User: What is the target?

Reply: It is an acylphosphatase from Pseudomonadota, and the binder is a nanobody. The modelled site spans strands and neighbouring helices. All structures and outcomes here come from computation, not experiment.

User: These are the starting sequences, numbered sequentially along each chain rather than by an antibody scheme.

Target: MADTGRDAETAVRIIVRGRVQGVGYRAFVLSQAQARGIAGWVRNRRNGDVEAVFAGPGGAVKALCEICREGPPYAAVEALDIIPADRQELSEVDMQDRFVLRPTL

Binder: QVQLVESGGGLVQAGGSLRLSCAASGYTSSINWMGWYRQAPGKERELVAGIFIDIDLTYYADSVKGRFTISRDNAKNTVYLQMNSLKPEDTAVYYCAAYTRSNLDSLYWGQGTQVTVSS

Folding the sequences together gives this model.
């Protein structure tokens, strides 16, 4: 079907570990995703991680993931896992076609 | 569905290199991500490297950054893990895994290939 990877819809789930809560990380992700036209969501996890789903054009998703490795100035990203988003995560994105903050889990 | 077959494991001295291959068959056009996990005895399986096939977006665990490289061939049916500067702590069974666009709830898994790094 679609064979041009950079233009194809891509959905990823990321898990960010480090000093990434309470340092403006979610606001940073929201701003960067909106600037790139990426749909999805970001939230804190109670274990200290930040979790997000990015859905959009593959090139934009890739760029957003790269910027998330650095994070905002006060963050210290120690690890960032990038894996495919699952069906439940994608269905939540499909409903809104926007990037939103989600409650902490 | 999708079947994954790993190859390339073996015994190697520390500092050496190995190249793992994972050949996919079945509904391979629906694969959107492939990756390598490893599991050492008594430890949990961990993601080592992954690649989103359509956009070549790659991931590496911190423990292997700079030493391991994931890649794919033009056919999109095979991914490779080039493992350089191997250390004894890289000893594990390495498993290939894949997601498809049609089944986002679970990974397809290979049977695994043993990598043993001797000092």
């Amino acid at each position: 079907m679609a064979d041009t990877g950079r233009d194809a819809e891509t959905a990823v789930r990321i898990i960010v570990r480090g000093r990434v809560q309470g340092v403006g990380y979610r606001a940073f992700v929201l701003s960067q995703a909106q600037a790139r036209g990426i749909a999805g969501w970001v939230r804190n996890r109670r274990n200290g991680d930040v979790e997000a789903v990015f859905a959009g054009p593959g090139g934009a998703v890739k760029a957003l993931c790269e910027i998330c490795r650095e994070g905002p100035p006060y963050a210290a990203v120690e690890a960032l896992d990038i894996i495919p988003a699952d069906r439940q995560e994608l269905s939540e994105v499909d409903m809104q076609d926007r990037f939103v903050l989600r409650p902490t889990l | 569905q999708v079947q994954l077959v790993e190859s390339g494991g073996g015994l190697v001295q520390a500092g050496g290199s190995l190249r793992l291959s994972c050949a996919a068959s079945g509904y391979t056009s629906s694969i959107n991500w492939m990756g390598w996990y490893r599991q050492a005895p008594g430890k949990e399986r961990e993601l080592v490297a992954g690649i989103f096939i359509d956009i070549d977006l790659t991931y590496y665990a911190d423990s292997v950054k700079g030493r391991f490289t994931i890649s794919r061939d033009n056919a999109k049916n095979t991914v490779y893990l080039q493992m350089n500067s191997l250390k004894p702590e890289d000893t594990a069974v390495y498993y290939c895994a894949a997601y498809t666009r049609s089944n986002l709830d679970s990974l397809y898994w290979g049977q695994g290939t043993q990598v043993t790094v001797s000092s």

Binder Trp33 in CDR1 rests on target Pro84. Is Trp33→Phe likely to make the binder stickier?

Reply: No, likely about unchanged. The variant has no reliable pose, so the smaller ring's contacts are uncertain. The starting design remains the reference, the best so far.

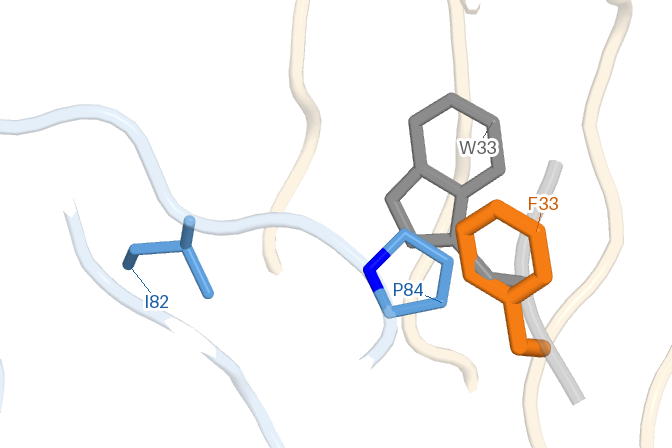
Trp33→Phe near Ile82 and Pro84, with the old side chain gray, the new one orange and target residues blue. Here and below, any dashes link polar atoms that lie close in one sampled model; the discussion ignores those that don't recur across predictions.

User: Tyr99 in CDR3 also touches target Pro84. Does Tyr99→Ile impair binding?

Reply: No, predicted binding improves greatly, making this the reference. Isoleucine keeps the proline contact while the pose shifts: binder Leu47 reaches target Ile83 and binder Ile55 gains a backbone hydrogen bond with target Lys62, though other contacts disappear. Less bulk may let the binder settle better.

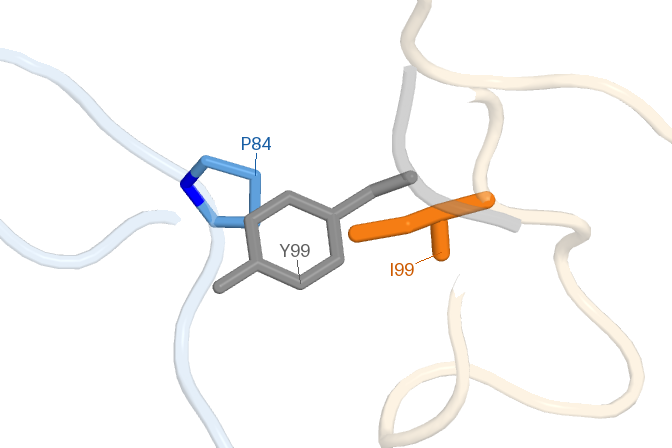
Tyr99→Ile beside target Pro84.

User: Ser29 in CDR1 grazes target Met1, and Ile55 in CDR2 meets target Gly58 and Lys62. Do Ser29→Asn and Ile55→Val improve complementarity?

Reply: No, predicted binding worsens sharply. Asparagine finds no steady partner, valine keeps only Gly58, and binder Leu57 loses target Cys65. Looser helix packing may be responsible, but this variant cannot separate the mutations.

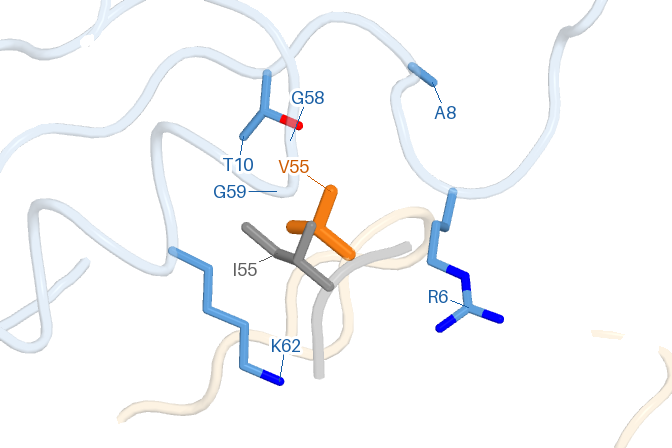
Ile55→Val near target Thr10, Gly58 and Lys62.

User: Phe52 in CDR2 lies against target Val12, Ile82, Ile83 and Pro84. Might Phe52→Leu make a weaker binder?

Reply: Yes, a much weaker one is predicted, with no dependable pose. Leucine is hydrophobic too, but probably cannot cover this patch as a broad ring does.

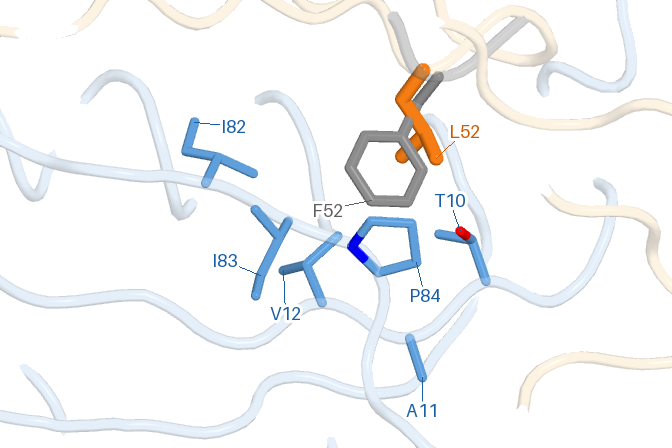
Phe52→Leu near target Val12, Ile82, Ile83 and Pro84.

User: In CDR3, Arg101 brushes target Ala8 and Glu9, and Asp105 forms a salt bridge with target Arg87. What is your verdict on Arg101→His with Asp105→Leu?

Reply: Favourable; predicted binding goes up, and both enter the reference. Histidine sits against Ala8, and leucine against target Arg87 and Leu90. Nonpolar packing may outweigh the lost salt bridge, though neither mutation can be credited alone.

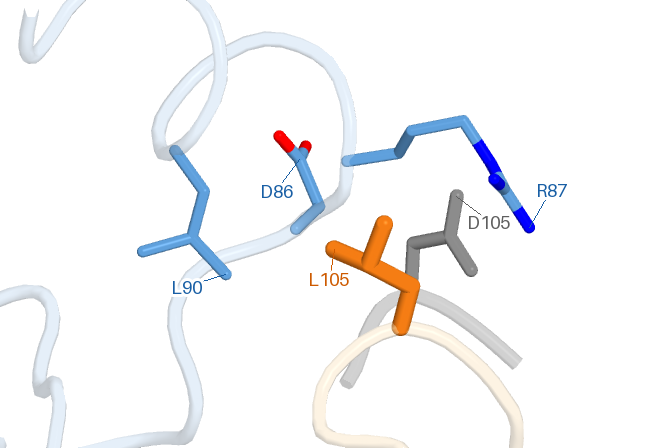
Asp105→Leu near target Asp86, Arg87 and Leu90.

User: Ile55 now touches target Arg6, Gly58 and Lys62. Is Ile55→Val alone likely to make the binder stickier?

Reply: No, likely less sticky. Valine keeps the backbone hydrogen bond with Lys62 but loses Arg6, and binder Leu57 again leaves target Cys65. Isoleucine's extra carbon seems to help fill this space.

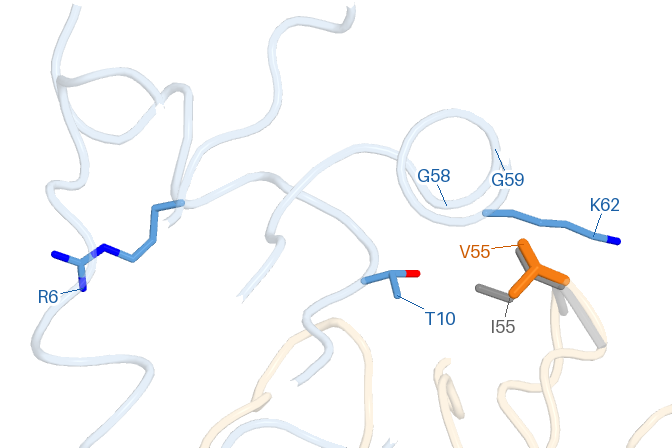
Ile55→Val near target Arg6, Gly58 and Lys62.

User: Phe52 still covers target Val12 and Ile82 through Pro84. Does Phe52→Gly impair binding?

Reply: Yes, predicted binding is severely impaired, and no convincing pose emerges. Removing the side chain presumably leaves that hydrophobic patch unfilled.

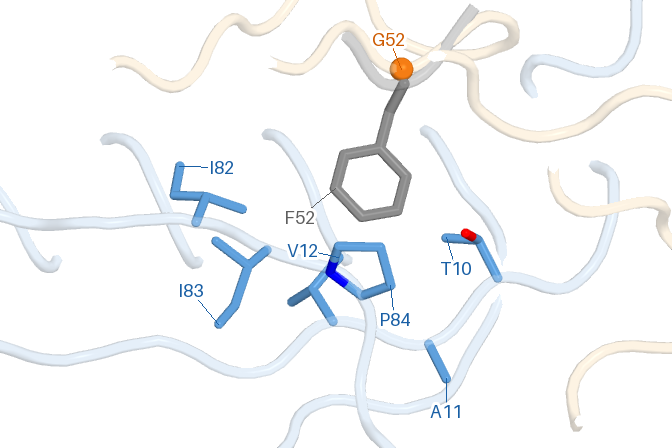
Phe52→Gly overlaid on the reference pose, near target Val12, Ile82 and Pro84.

User: Asp54 in CDR2 touches target Gly5. Does Asp54→Gln improve complementarity?

Reply: No, predicted binding is essentially unchanged, so the reference stays. Glutamine adds target Arg6, and binder Phe52 reaches target Thr10. Contacts near the target's possibly mobile N-terminus may count for little.

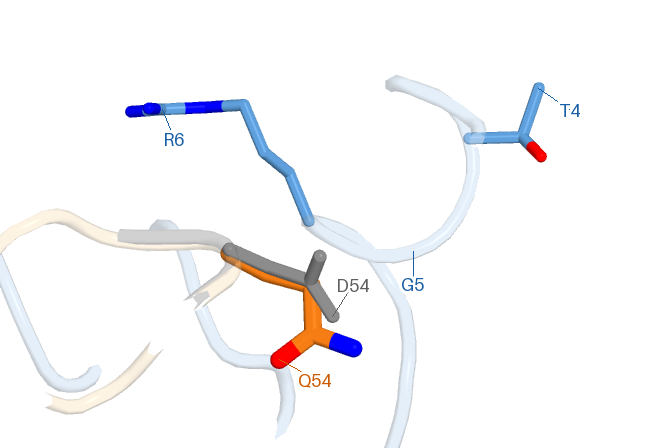
Asp54→Gln near target Thr4, Gly5 and Arg6.

User: Tyr59 in CDR2 lies on target Asp81 and Ile83. Could you tell me whether Tyr59→Ile weakens the binder?

Reply: Yes, it is predicted to be far weaker, and its placement becomes uncertain. A branched side chain probably cannot replace a flat ring along this strand.

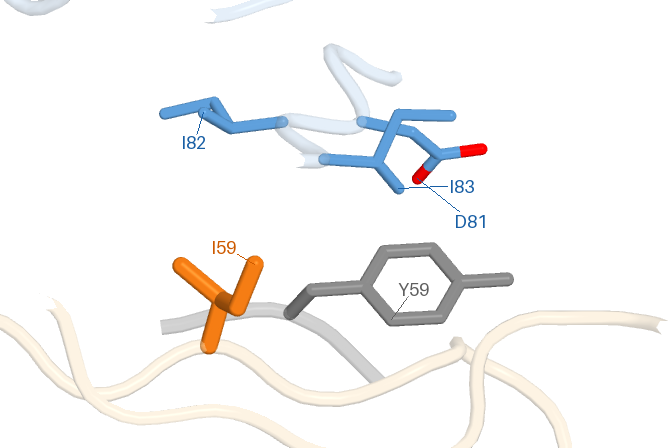
Tyr59→Ile near target Asp81, Ile82 and Ile83.

User: Leu57 in CDR2 nestles against target Lys62, Cys65 and Ile82. How would you judge Leu57→Arg?

Reply: Unfavourable; predicted binding drops steeply, with no trustworthy pose. Arginine would bring positive charge into a partly nonpolar spot near target Lys62 and Arg69, a plausible mismatch.

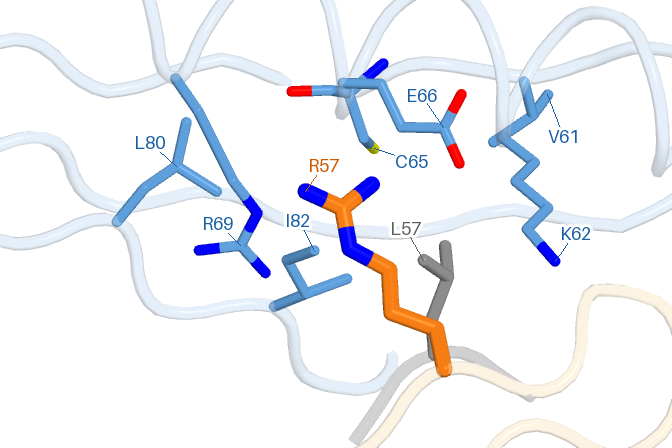
Leu57→Arg overlaid on the reference pose, near target Lys62, Cys65, Arg69 and Ile82.

User: Trp33 still rests on target Pro84. Is Trp33→Leu likely to make the binder stickier?

Reply: No, likely far less sticky, and the pose is unresolved. Proline packs well against aromatic faces, which may explain why phenylalanine was tolerated and leucine is not.

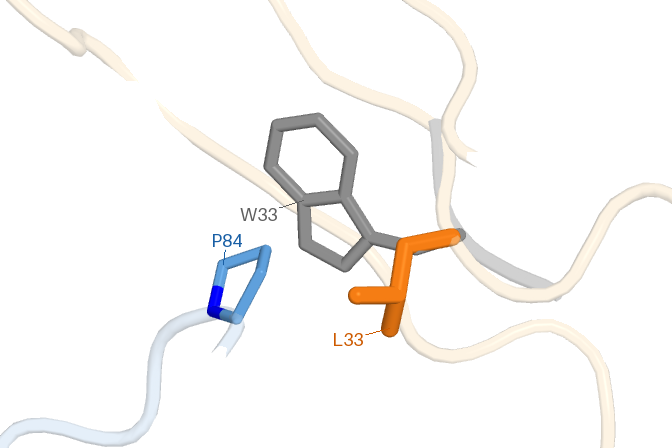
Trp33→Leu overlaid on the reference pose, beside target Pro84.

User: With Trp33 on target Pro84 and Leu57 on target Lys62, Cys65 and Ile82, does combining Trp33→Phe and Leu57→Tyr impair binding?

Reply: No, predicted binding improves, and this becomes the reference. Phenylalanine keeps Pro84, while tyrosine packs against Ile82 and hydrogen bonds to its backbone. Binder Ile55 also reaches Ile82 but loses its hydrogen bond with Lys62. Tyrosine's grip on the strand may help, though Trp33→Phe was tried alone only in a different background.

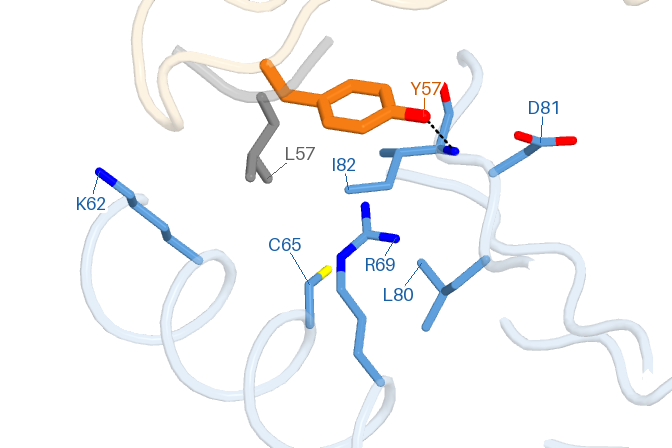
Leu57→Tyr near target Lys62, Cys65 and Ile82.

User: Tyr57 now holds target Ile82, and Ile99 touches target Pro84. Do Tyr57→Ala and Ile99→Val improve complementarity?

Reply: No, predicted binding worsens. Alanine still touches Ile82 without the hydrogen bond, and valine hardly reaches Pro84. Either loss could explain it.

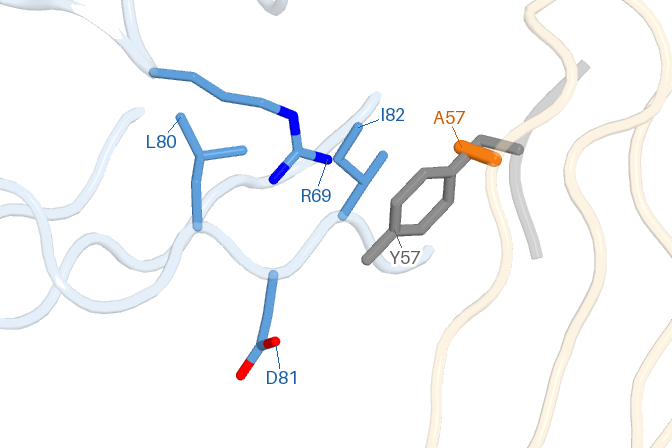
Tyr57→Ala near target Asp81 and Ile82.

User: Leu104 in CDR3 contacts target Glu9 and Thr10, while Tyr57 holds target Ile82. Might Tyr57→Glu with Leu104→Trp make a weaker binder?

Reply: Yes, far weaker in the predictions. Glutamate forms a salt bridge with target Arg69, and tryptophan meets target Ala11, Ala55 and Leu90. These gains apparently fail to offset something, perhaps the lost hydrogen bond to Ile82 or tryptophan's bulk.

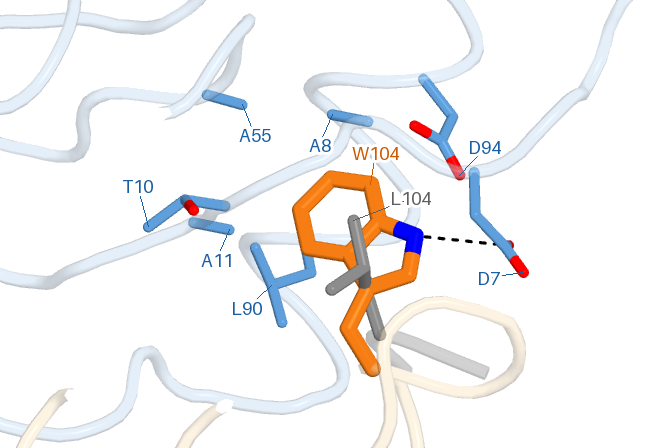
Leu104→Trp near target Thr10, Ala11, Ala55 and Leu90.

User: Asp54 now hydrogen bonds to target Thr10, and Tyr59 lies on target Asp81 and Ile83. What is your verdict on Asp54→Asn with Tyr59→Phe?

Reply: Neutral; predicted binding is about flat, and neither is kept. Asparagine retains the Thr10 bond and adds one to target Gly5's backbone, while phenylalanine preserves both strand contacts. Asp54's charge and Tyr59's hydroxyl therefore look dispensable.

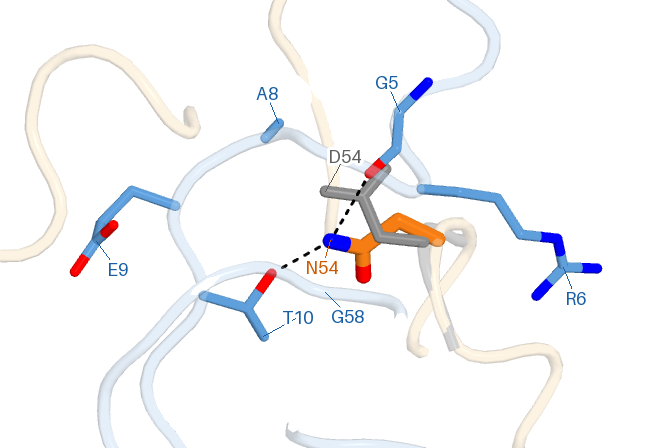
Asp54→Asn near target Gly5 and Thr10.

User: Asp54 and Tyr57 hydrogen bond to target Thr10 and Ile82, respectively. Are Asp54→Val and Tyr57→Leu likely to make the binder stickier?

Reply: No, likely much less sticky. Valine touches target Ala8, leucine only skims Ile82, and binder Ile55 loses Ile82. Both hydrogen bonds vanish, and binder Asp62 nears the like-charged target Asp81. Leucine served at 57 earlier, so context or the valine may matter.

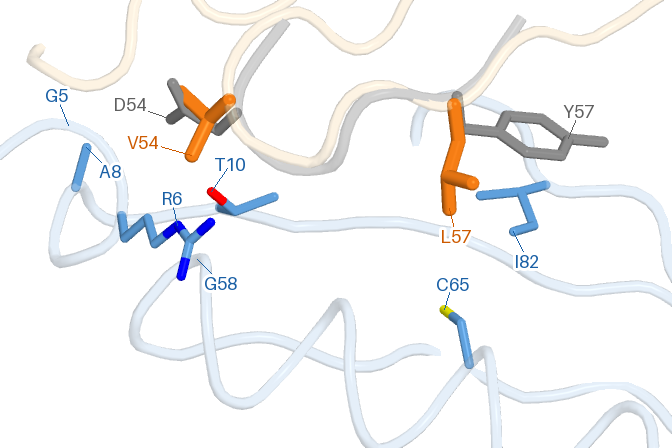
Asp54→Val and Tyr57→Leu near target Ala8, Thr10 and Ile82.

User: Phe33 rests on target Pro84, and Tyr59 on target Asp81 and Ile83. Do Phe33→Ile and Tyr59→His impair binding?

Reply: Yes, predicted binding is badly impaired, leaving no credible pose. Losing the ring at 33 echoes Trp33→Leu, but the smaller, more polar histidine could also contribute.

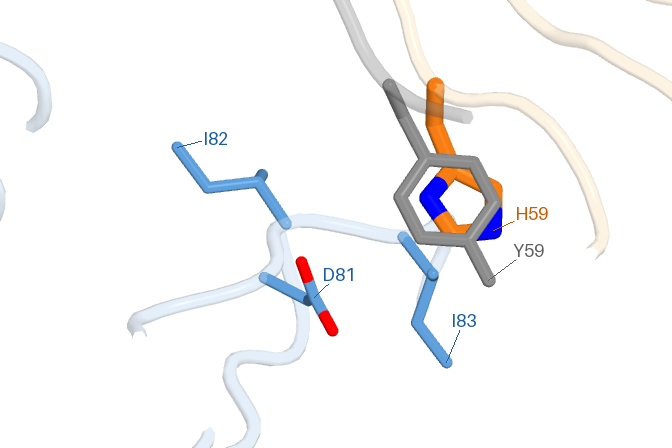
Tyr59→His near target Asp81, Ile82 and Ile83.

User: Which design is best overall?

Reply: The one carrying Trp33→Phe, Leu57→Tyr, Tyr99→Ile, Arg101→His and Asp105→Leu. It is predicted to bind far better than the start, with a confidently modelled interface.

Final binder: QVQLVESGGGLVQAGGSLRLSCAASGYTSSINFMGWYRQAPGKERELVAGIFIDIDYTYYADSVKGRFTISRDNAKNTVYLQMNSLKPEDTAVYYCAAITHSNLLSLYWGQGTQVTVSS

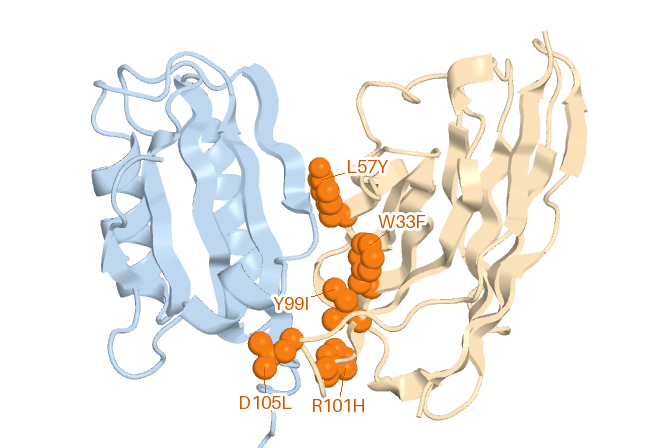
The final complex, with the target pale blue, the binder pale orange and changed side chains as orange spheres.

User: What does this target want from a binder?

Reply: The predictions favour covering the target's stretch from Asp81 to Pro84, plus Val12, with aromatic rings: phenylalanine at binder position 52, phenylalanine or tryptophan at 33, and tyrosine or phenylalanine at 59. Alongside Phe33, they favour tyrosine at 57, reaching target Ile82's backbone.

Isoleucine suits binder position 99, against target Pro84, and position 55, against the target helix at Gly58 and Lys62. Binder His101 and Leu105 are favoured as a pair, with the leucine near target Leu90. Binder position 54 tolerates several polar side chains.

The predictions argue against replacing the rings at 33, 52 or 59 with aliphatic residues, shortening Ile55, or placing charge at 57, though glutamate was tried there only with another mutation. An added contact or salt bridge does not by itself ensure better predicted binding.